A binder for this site on the hemin import ATP-binding protein HmuV has to reconcile two kinds of chemistry. Tryptophan, leucine and proline side chains offer nonpolar surface to bury, but they lie among arginines, threonines and exposed loop backbone, which are costly to take out of water without a polar partner. All structures and outcomes described here were computed, and none was checked by experiment.

The target sequence was: MTLLSVDSLSVRLRTRPVLSDVSFSVGPRECVGLIGPNGAGKTTLLRAILGLVPHSGHSSLAALPPRDRGRAAAWMPQARDIAWPVSVETLVALGRTPHLSGLQGISAADRAHVDAALDTMGLDALRHRTATRLSGGEQAMVLIARALAQDTPLLMADEPIAGLDPANQISTMEVFAGLAKEGRAVIVSIHDLGLAARHCTRLILLGDGGIAADGPPDAVLTPDNLARIFHVSAHYAHTPQGPVFQPLEVTR

The starting design, a 68-residue minibinder, was: MKEEITEKLIEDFMDYVEEKGLKLDPDQLLLLFVRYAYIWFDEKGINMNKQFMWELEEKLYEYVKEHQ

A model of the two together, with the target as the first chain:
Amino acid sequence: MTLLSVDSLSVRLRTRPVLSDVSFSVGPRECVGLIGPNGAGKTTLLRAILGLVPHSGHSSLAALPPRDRGRAAAWMPQARDIAWPVSVETLVALGRTPHLSGLQGISAADRAHVDAALDTMGLDALRHRTATRLSGGEQAMVLIARALAQDTPLLMADEPIAGLDPANQISTMEVFAGLAKEGRAVIVSIHDLGLAARHCTRLILLGDGGIAADGPPDAVLTPDNLARIFHVSAHYAHTPQGPVFQPLEVTR
Amino acid sequence: MKEEITEKLIEDFMDYVEEKGLKLDPDQLLLLFVRYAYIWFDEKGINMNKQFMWELEEKLYEYVKEHQ
């Protein structure tokens, strides 16, 4: 079963090509780490897949009507500050919008999804708190819970762990990996290659205007790819507690 | 064009709230607005995205502050 198909997708910013001839598919039970240096087109790819930027080629999600897309994929853009002084649980409940009929209120089933999302992100004690009074890290957790409450076969997230402390980074990646183990799919752009190696089932490396590598972490995080695309050498080893990745030197 | 759509949506929504005589706290207002916006965009065939919705939520908040 294919949850996302991308075929010959290309994107330009004004006249400059950003992505050329990108093709891949994602099925259930995949936690895909989208990696690459800044400017490689990670955010552009995710937005193009969702029909949010002009592109040529095909995305199965961009081809859907907006309502159907909201039931097929949850989208988490780069985190921003929350400006509206509403409760945490109200923000999380906004994730249920694609599942509502007309202007009706929240059903018992919708409430159950909200409750589960709050619990998964460790937010239950904060659920009545006004979100603008939360720290930036807590606000980021609320926005992740909002995406979880949408309860879609695919979750796509743009740098969801950026700016979080280490405990929240690990916990969030464990949530994403858990979704994949339960049968869903996740695509997450991520800068931390160690967390990507530890939690993702697959990595897609963007470089040279397209996909430079696509496969299990060991097949993607090779010395050649690290040198060519990231311009670094690294220590990458498997331990009883999982893979460990440390950038070492800038290479030429 | 984006700003024109935003202004029209918020005006239509606030007219709806007023016409129905709704007395809503901020949580209820935001929840209703997002549902209203979803339907409004779907009926007009406009592609709605999370980033744009966050901008609309902020614009609604500014509108509400100015008209209290």
């Amino acid at each position: 079963m294919t949850l996302l198909s991308v075929d010959s997708l290309s994107v330009r910013l004004r006249t400059r090509p950003v992505l050329s001839d990108v093709s891949f598919s994602v099925g259930p039970r995949e936690c895909v780490g989208l990696i690459g240096p800044n400017g490689a087109g990670k955010t552009t790819l995710l937005r193009a897949i969702l029909g949010l930027v002009p592109h040529s080629g095909h995305s199965s999600l961009a081809a859907l009507p907006p309502r159907d897309r909201g039931r097929a994929a949850a989208w988490m853009p780069q985190a921003r500050d929350i400006a509206w002084p509403v409760s945490v649980e109200t923000l999380v409940a906004l994730g249920r919008t694609p599942h509502l009929s007309g202007l009706q209120g929240i059903s018992a089933a919708d409430r159950a999804h909200v409750d589960a999302a709050l619990d998964t992100m460790g937010l239950d004690a904060l659920r009545h708190r006004t979100a603008t009074r939360l720290s930036g890290g807590e606000q980021a957790m609320v926005l992740i819970a909002r995406a979880l409450a949408q309860d879609t076969p695919l979750l796509m997230a743009d740098e969801p762990i950026a700016g979080l402390d280490p405990a929240n980074q690990i916990s969030t990646m464990e949530v994403f990996a858990g979704l994949a183990k339960e049968g869903r799919a996740v695509i997450v752009s991520i800068h931390d290659l160690g967390l990507a190696a530890r939690h993702c089932t697959r990595l897609i490396l963007l470089g040279d205007g397209g996909i430079a590598a696509d496969g299990p972490p060991d097949a993607v995080l090779t010395p050649d790819n690290l040198a060519r695309i990231f311009h670094v050498s690294a220590h990458y080893a498997h331990t009883p507690q999982g893979p460990v990745f440390q950038p070492l030197e800038v290479t030429r | 064009m984006k700003e024109e759509i935003t202004e029209k949506l918020i005006e239509d929504f606030m007219d709806y709230v007023e016409e129905k005589g709704l007395k809503l706290d901020p949580d209820q207002l935001l929840l209703l607005f997002v549902r209203y916006a979803y339907i409004w965009f779907d009926e007009k065939g406009i592609n709605m995205n999370k980033q744009f919705m966050w901008e609309l939520e902020e614009k609604l908040y500014e509108y509400v502050k100015e008209h209290q």

Binder helix 2 ran along the target from W84 to Q104, helix 3 met target P77, R80, W84 and R146, and the loop between them reached toward target L52 and R69. Each candidate was made from, and compared with, the working design, meaning the best sequence up to that point.

The first candidate, Y36H/E58I, was predicted to be deleterious. Binder Y36 in helix 2 had rested against target L103, and E58 in helix 3 had formed a salt bridge with target R80. Isoleucine cannot pair with a charge and histidine offers less nonpolar surface, but the candidate could not be placed reliably, and neither substitution could be blamed alone.

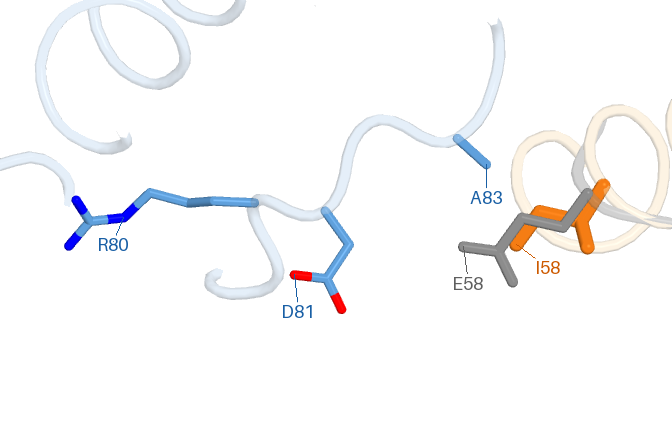
E58I near target R80, D81 and A83, with the old side chain in gray, the new one in orange and target residues in blue. The close-ups each come from a single predicted structure, whose polar contacts are dashed; some don't hold up in repeat predictions, and the text doesn't count them.

Y16M, in helix 1, was predicted to be neutral and was not retained. The tyrosine had lain against target L103, whereas methionine found no lasting partner, which suggested that this contact contributed little.

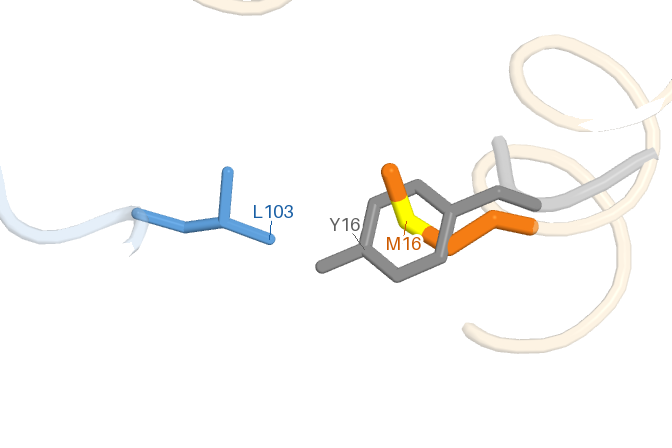
Y16M beside target L103.

The pair F52D/W54Y was predicted to be beneficial and became the working design. In the binder loop, F52 had made no consistent contact, while D52 formed a salt bridge with target R47. In helix 3, W54 had covered target P77, A79, R80 and L143; Y54 kept P77 and added R146. Binder N47 lost its hydrogen bonds as M48 reached target P66 and N49 bonded to the backbone of target L64. The new charge pair was a plausible source of the gain, although the substitutions were not separated.

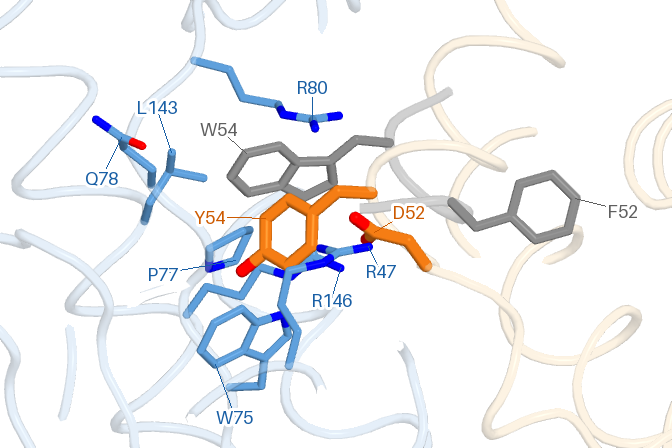
F52D/W54Y among target residues including R47, P77, R80 and R146.

For Y54V the prediction was deleterious. Valine only grazed target D81, where tyrosine had lain against target P77 and R146, and the binder loop lost its contacts with target P66 and L64. A short, branched side chain probably could not span the gap that the ring had filled.

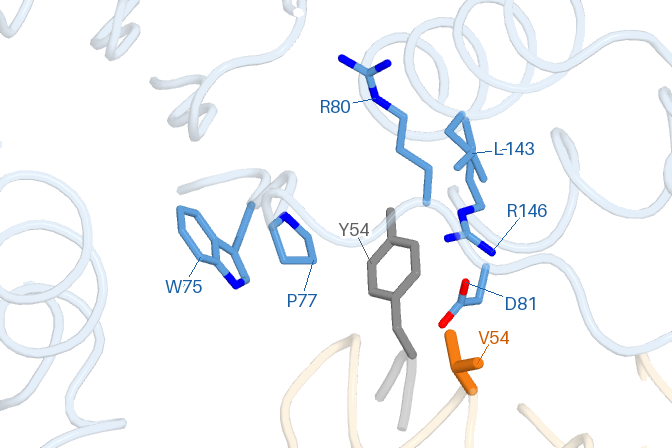
Y54V with target W75, P77, D81 and R146.

R35Y/Y61Q was predicted to be strongly deleterious. Binder R35 in helix 2 had stretched along target L100 and L103 and hydrogen-bonded to the Q104 backbone, while Y61 in helix 3 had covered target A83, W84 and P85. No dependable binding geometry emerged, so the loss of either set of contacts, or both, could have been responsible.

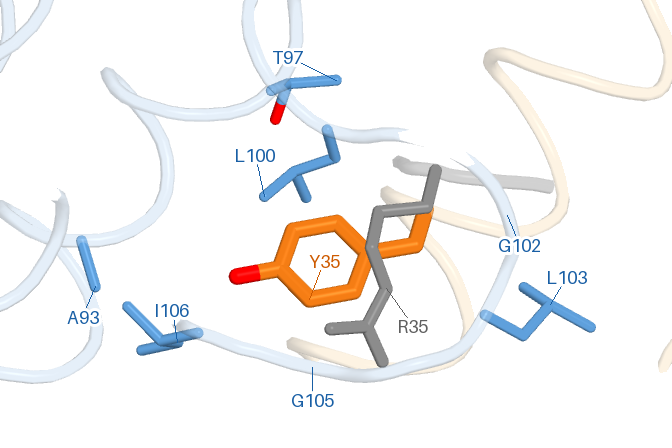
R35Y with target T97, L100, G102 and L103.

The single substitution R35D was also predicted to be strongly deleterious, again leaving the binder's placement uncertain. Aspartate lacks both the long aliphatic stem that had met the target leucines and the ability to donate a hydrogen bond to the backbone. Position 35 therefore seemed to need the reach and bonding chemistry of arginine.

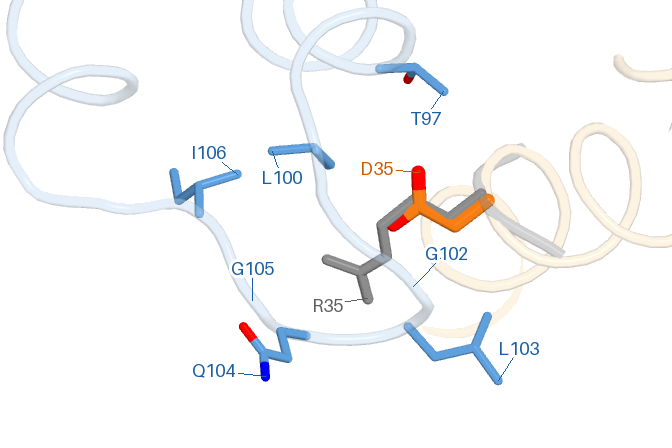
R35D laid onto the earlier design's pose, with target L100, L103 and Q104.

Y54D proved deleterious in the prediction. The aspartate formed a salt bridge with target R146 but gave up the ring's packing against target P77. The binder loop gained contacts with target R47, L52 and W75 while losing those with P66 and L64 and a hydrogen bond to R69. Charge pairing apparently did not compensate for the aromatic surface.

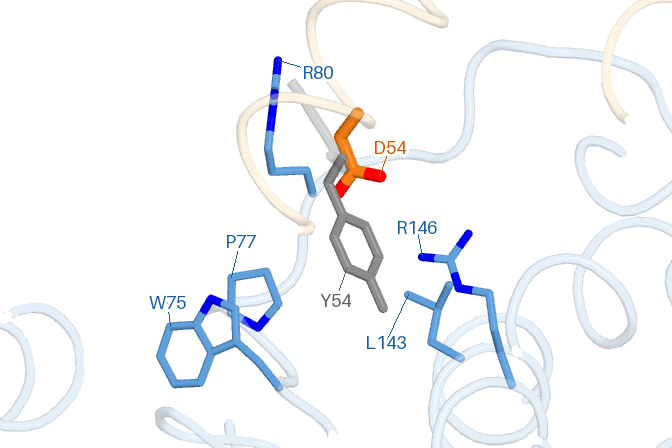
Y54D with target W75, P77 and R146.

A deleterious effect was predicted for N49L/E57Q. In the binder loop, N49 had hydrogen-bonded to target R69 and the L64 backbone; leucine offered only packing against target L50, L52 and R69. In helix 3, E57 had made a salt bridge with target R146 and a backbone hydrogen bond to target W84, both reduced to glancing contact with glutamine. Either loss of polar pairing could have accounted for the result.

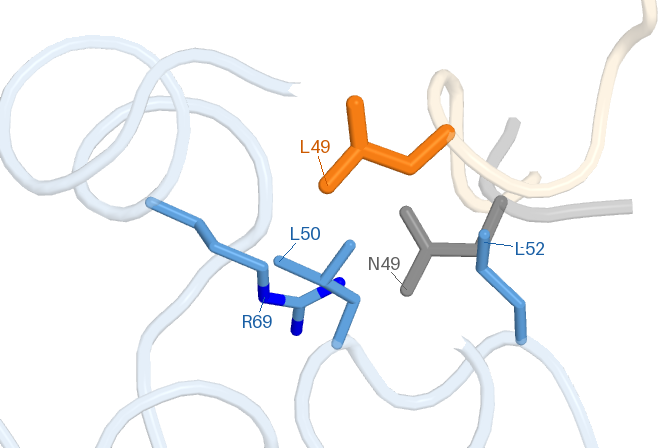
N49L with target L50, L52 and R69, the old binder laid onto the new pose.

L30N/Y38L, both in helix 2, was predicted to be strongly deleterious. Binder L30 had occupied a nonpolar patch formed by target W84, V86 and L94, and Y38 had leaned on target T97. An amide would be expected to suit that patch poorly, but without a trustworthy model of the complex, its effect could not be separated from the loss of the ring.

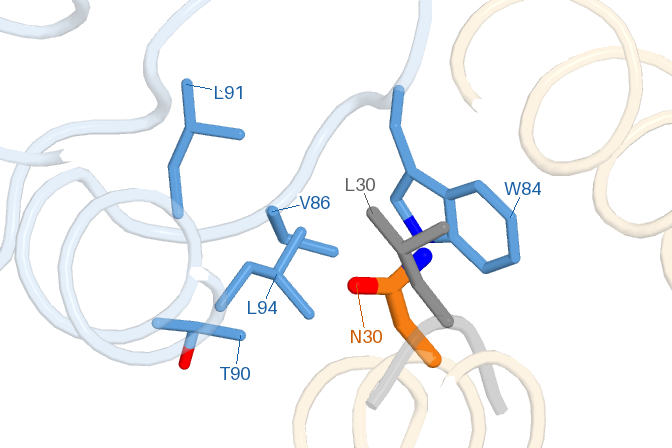
L30N with target W84, V86, T90 and L94.

The prediction for D27Y was strongly deleterious. Near the start of helix 2, D27 had fitted against target V86 and T90, hydrogen-bonding to the target's S87 backbone and to the S87 and T90 side chains. The candidate had no well-defined placement; a bulky ring presumably could not reproduce a network organized around a small carboxylate.

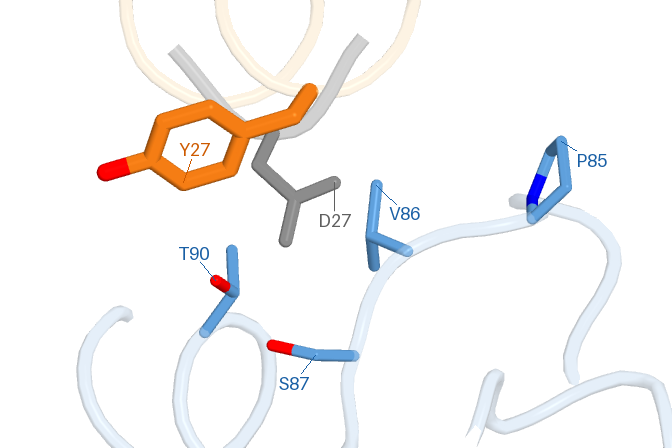
D27Y with target P85, V86, S87 and T90.

At the same position, D27H was predicted to be deleterious. Histidine lay against target V86, S87 and T90 and kept a hydrogen bond to T90, but the bonds to S87 disappeared, and binder L30 lost touch with target V86. Partial preservation of the network may explain why the penalty was milder than for tyrosine.

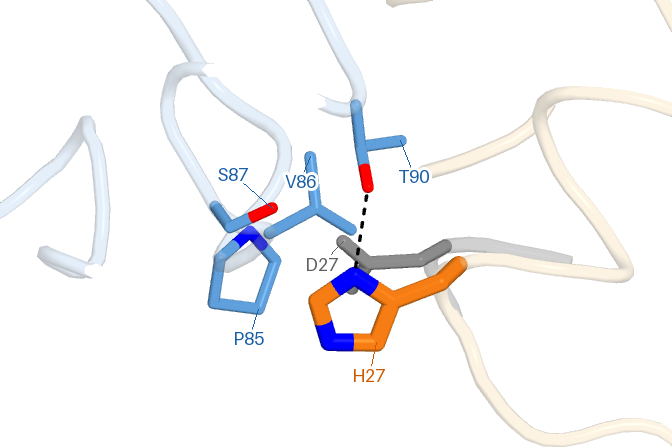
D27H with target P85, V86, S87 and T90.

The helix 2 pair L29V/L32R was predicted to be deleterious. Binder V29 settled against target W84, which L29 had only brushed, but R32 failed to maintain the leucine's contact with target L103. Binder R35 also lost its packing there, and N49 lost hydrogen bonds to target L64 and R69. Uncovering target L103 may have outweighed any gain at W84.

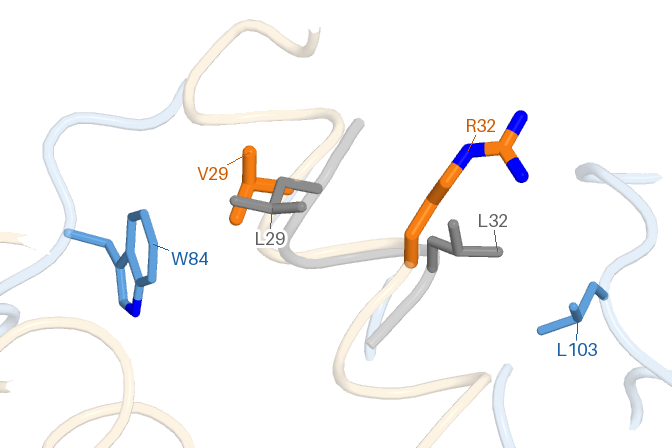
L29V/L32R with target W84 and L103.

Combining E57F/Y61Q in helix 3 gave a strongly deleterious prediction. Binder F57 touched target W84 but could not retain the salt bridge with target R146, and Q61 held none of the tyrosine's contacts with target A83, W84 and P85. The whole binder shifted on the target. Both candidates containing Y61Q had thus fared very poorly, although neither isolated it.

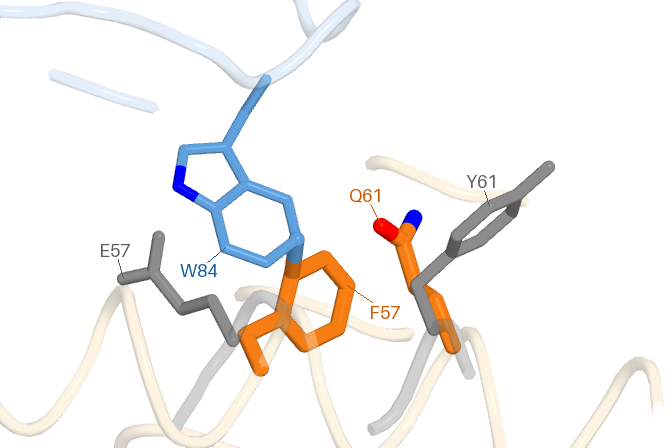
E57F/Y61Q with target W84, the old binder laid onto the new pose.

The charge reversal D27K was predicted to be strongly deleterious. Lysine made only marginal contact with target V86 and T90 and none of the aspartate's hydrogen bonds. Together with the tyrosine and histidine results, this suggested that the target's S87 and T90 called for a compact hydrogen-bond acceptor.

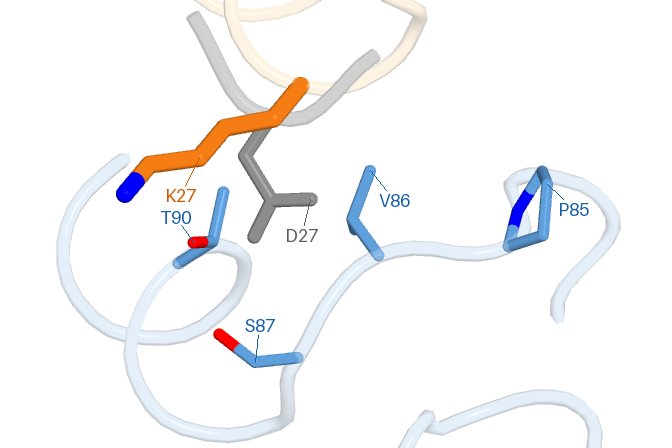
D27K with target P85, V86, S87 and T90.

V34N, in the middle of helix 2, was predicted to be strongly beneficial and was carried forward. Asparagine preserved the valine's packing against target L94 and T97 and added a hydrogen bond to T97. Elsewhere, binder D52 met target L52, and Y54 gained both packing and a hydrogen bond at the backbone of target W75. A small amide plausibly suited the neighboring threonine hydroxyl, though the more distant adjustments may have shared in the gain.

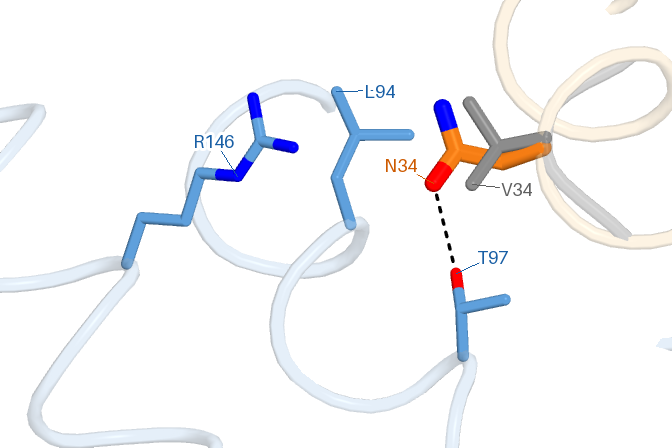
V34N with target L94, T97 and R146.

Against this working design, Y61A was predicted to be strongly deleterious. Alanine still touched target W84 but no longer reached A83 or P85, and binder Y54 lost its packing against target W75. This isolated position 61 and implied that a broad side chain covering the target loop mattered more than contact with W84 alone.

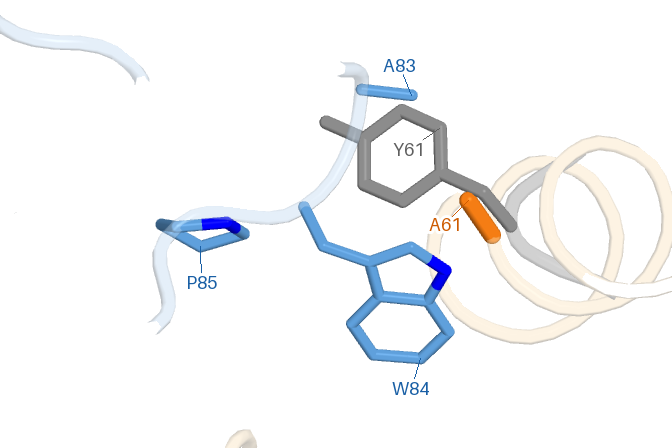
Y61A with target A83, W84 and P85.

For N49D/Y54D, the predicted effect was deleterious. Binder D49 gave up the hydrogen bonds to target A62, L64 and R69, turning to target L52 and a salt bridge with R47, while binder D52 lost its own bridge to that arginine. Binder D54 left target W75 and P77 and scarcely reached R80 and R146. The added acids appeared to relocate a charge pair at the expense of existing contacts.

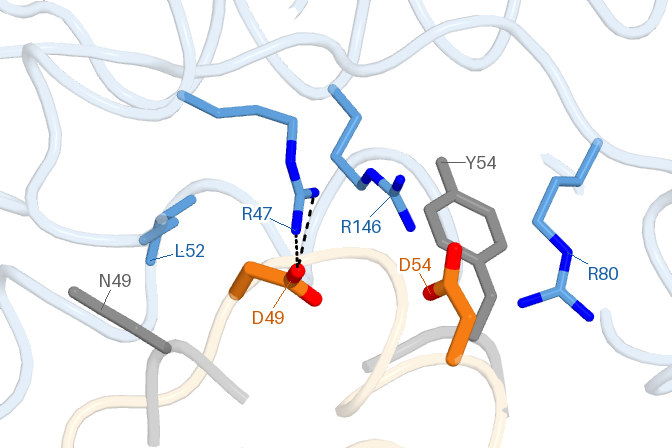
N49D/Y54D with target R47, L52, R80 and R146, the old binder laid onto the new pose.

Q51F, in the binder loop, was predicted to be beneficial and was retained. Phenylalanine, like glutamine, only skimmed target L52. Binder K2 in helix 1 left the vicinity of the like-charged target R47 and hydrogen-bonded to the L52 backbone. The benefit may have been indirect, since the contacts of position 51 itself did not explain it.

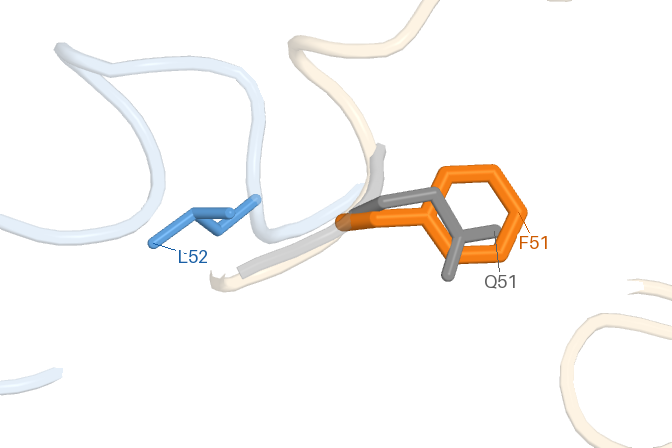
Q51F beside target L52.

The best design overall carried V34N/Q51F/F52D/W54Y and had the sequence: MKEEITEKLIEDFMDYVEEKGLKLDPDQLLLLFNRYAYIWFDEKGINMNKFDMYELEEKLYEYVKEHQ

It ranked far above the starting design, and its interface was modelled with confidence. Binder N34 still lay against target L94 and T97, but its hydrogen bond to T97 was not evident in this model, so that bond remained a tentative explanation for the gain.

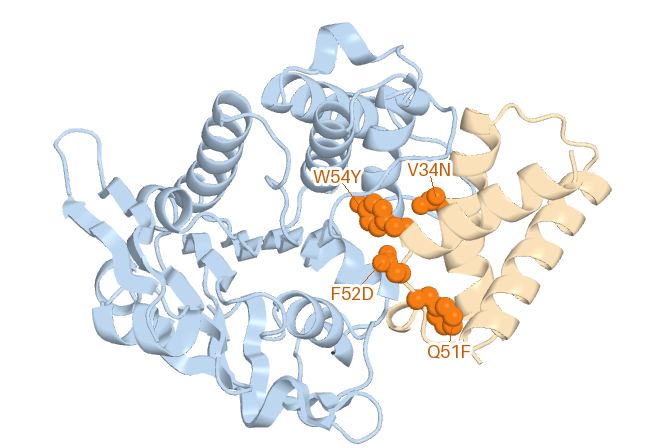
The final complex, with the target in pale blue, the binder in pale orange and side chains that differ from the start as orange spheres.

Taken together, the predictions favored nonpolar packing framed by closely fitted polar groups. On binder helix 2, they favored aspartate at 27 for target S87 and T90, asparagine over valine at 34 beside target T97, and arginine at 35 along the target loop from L100 to Q104. On helix 3, they favored tyrosines at 54, against target W75, P77 and R146, and at 61, across target A83 to P85. Phenylalanine was preferred to glutamine at loop position 51, for unclear reasons. Paired substitutions lent less direct support to binder leucines at 30 and 32 on the nonpolar patches, a hydrogen-bonding asparagine at 49, and acids at 52, 57 and 58 facing target R47, R146 and R80, respectively. The predictions disfavored bulky or positive side chains at binder position 27, an acid at 35, and small replacements for the rings at 54 and 61, even an aspartate at 54 that could pair with a target arginine.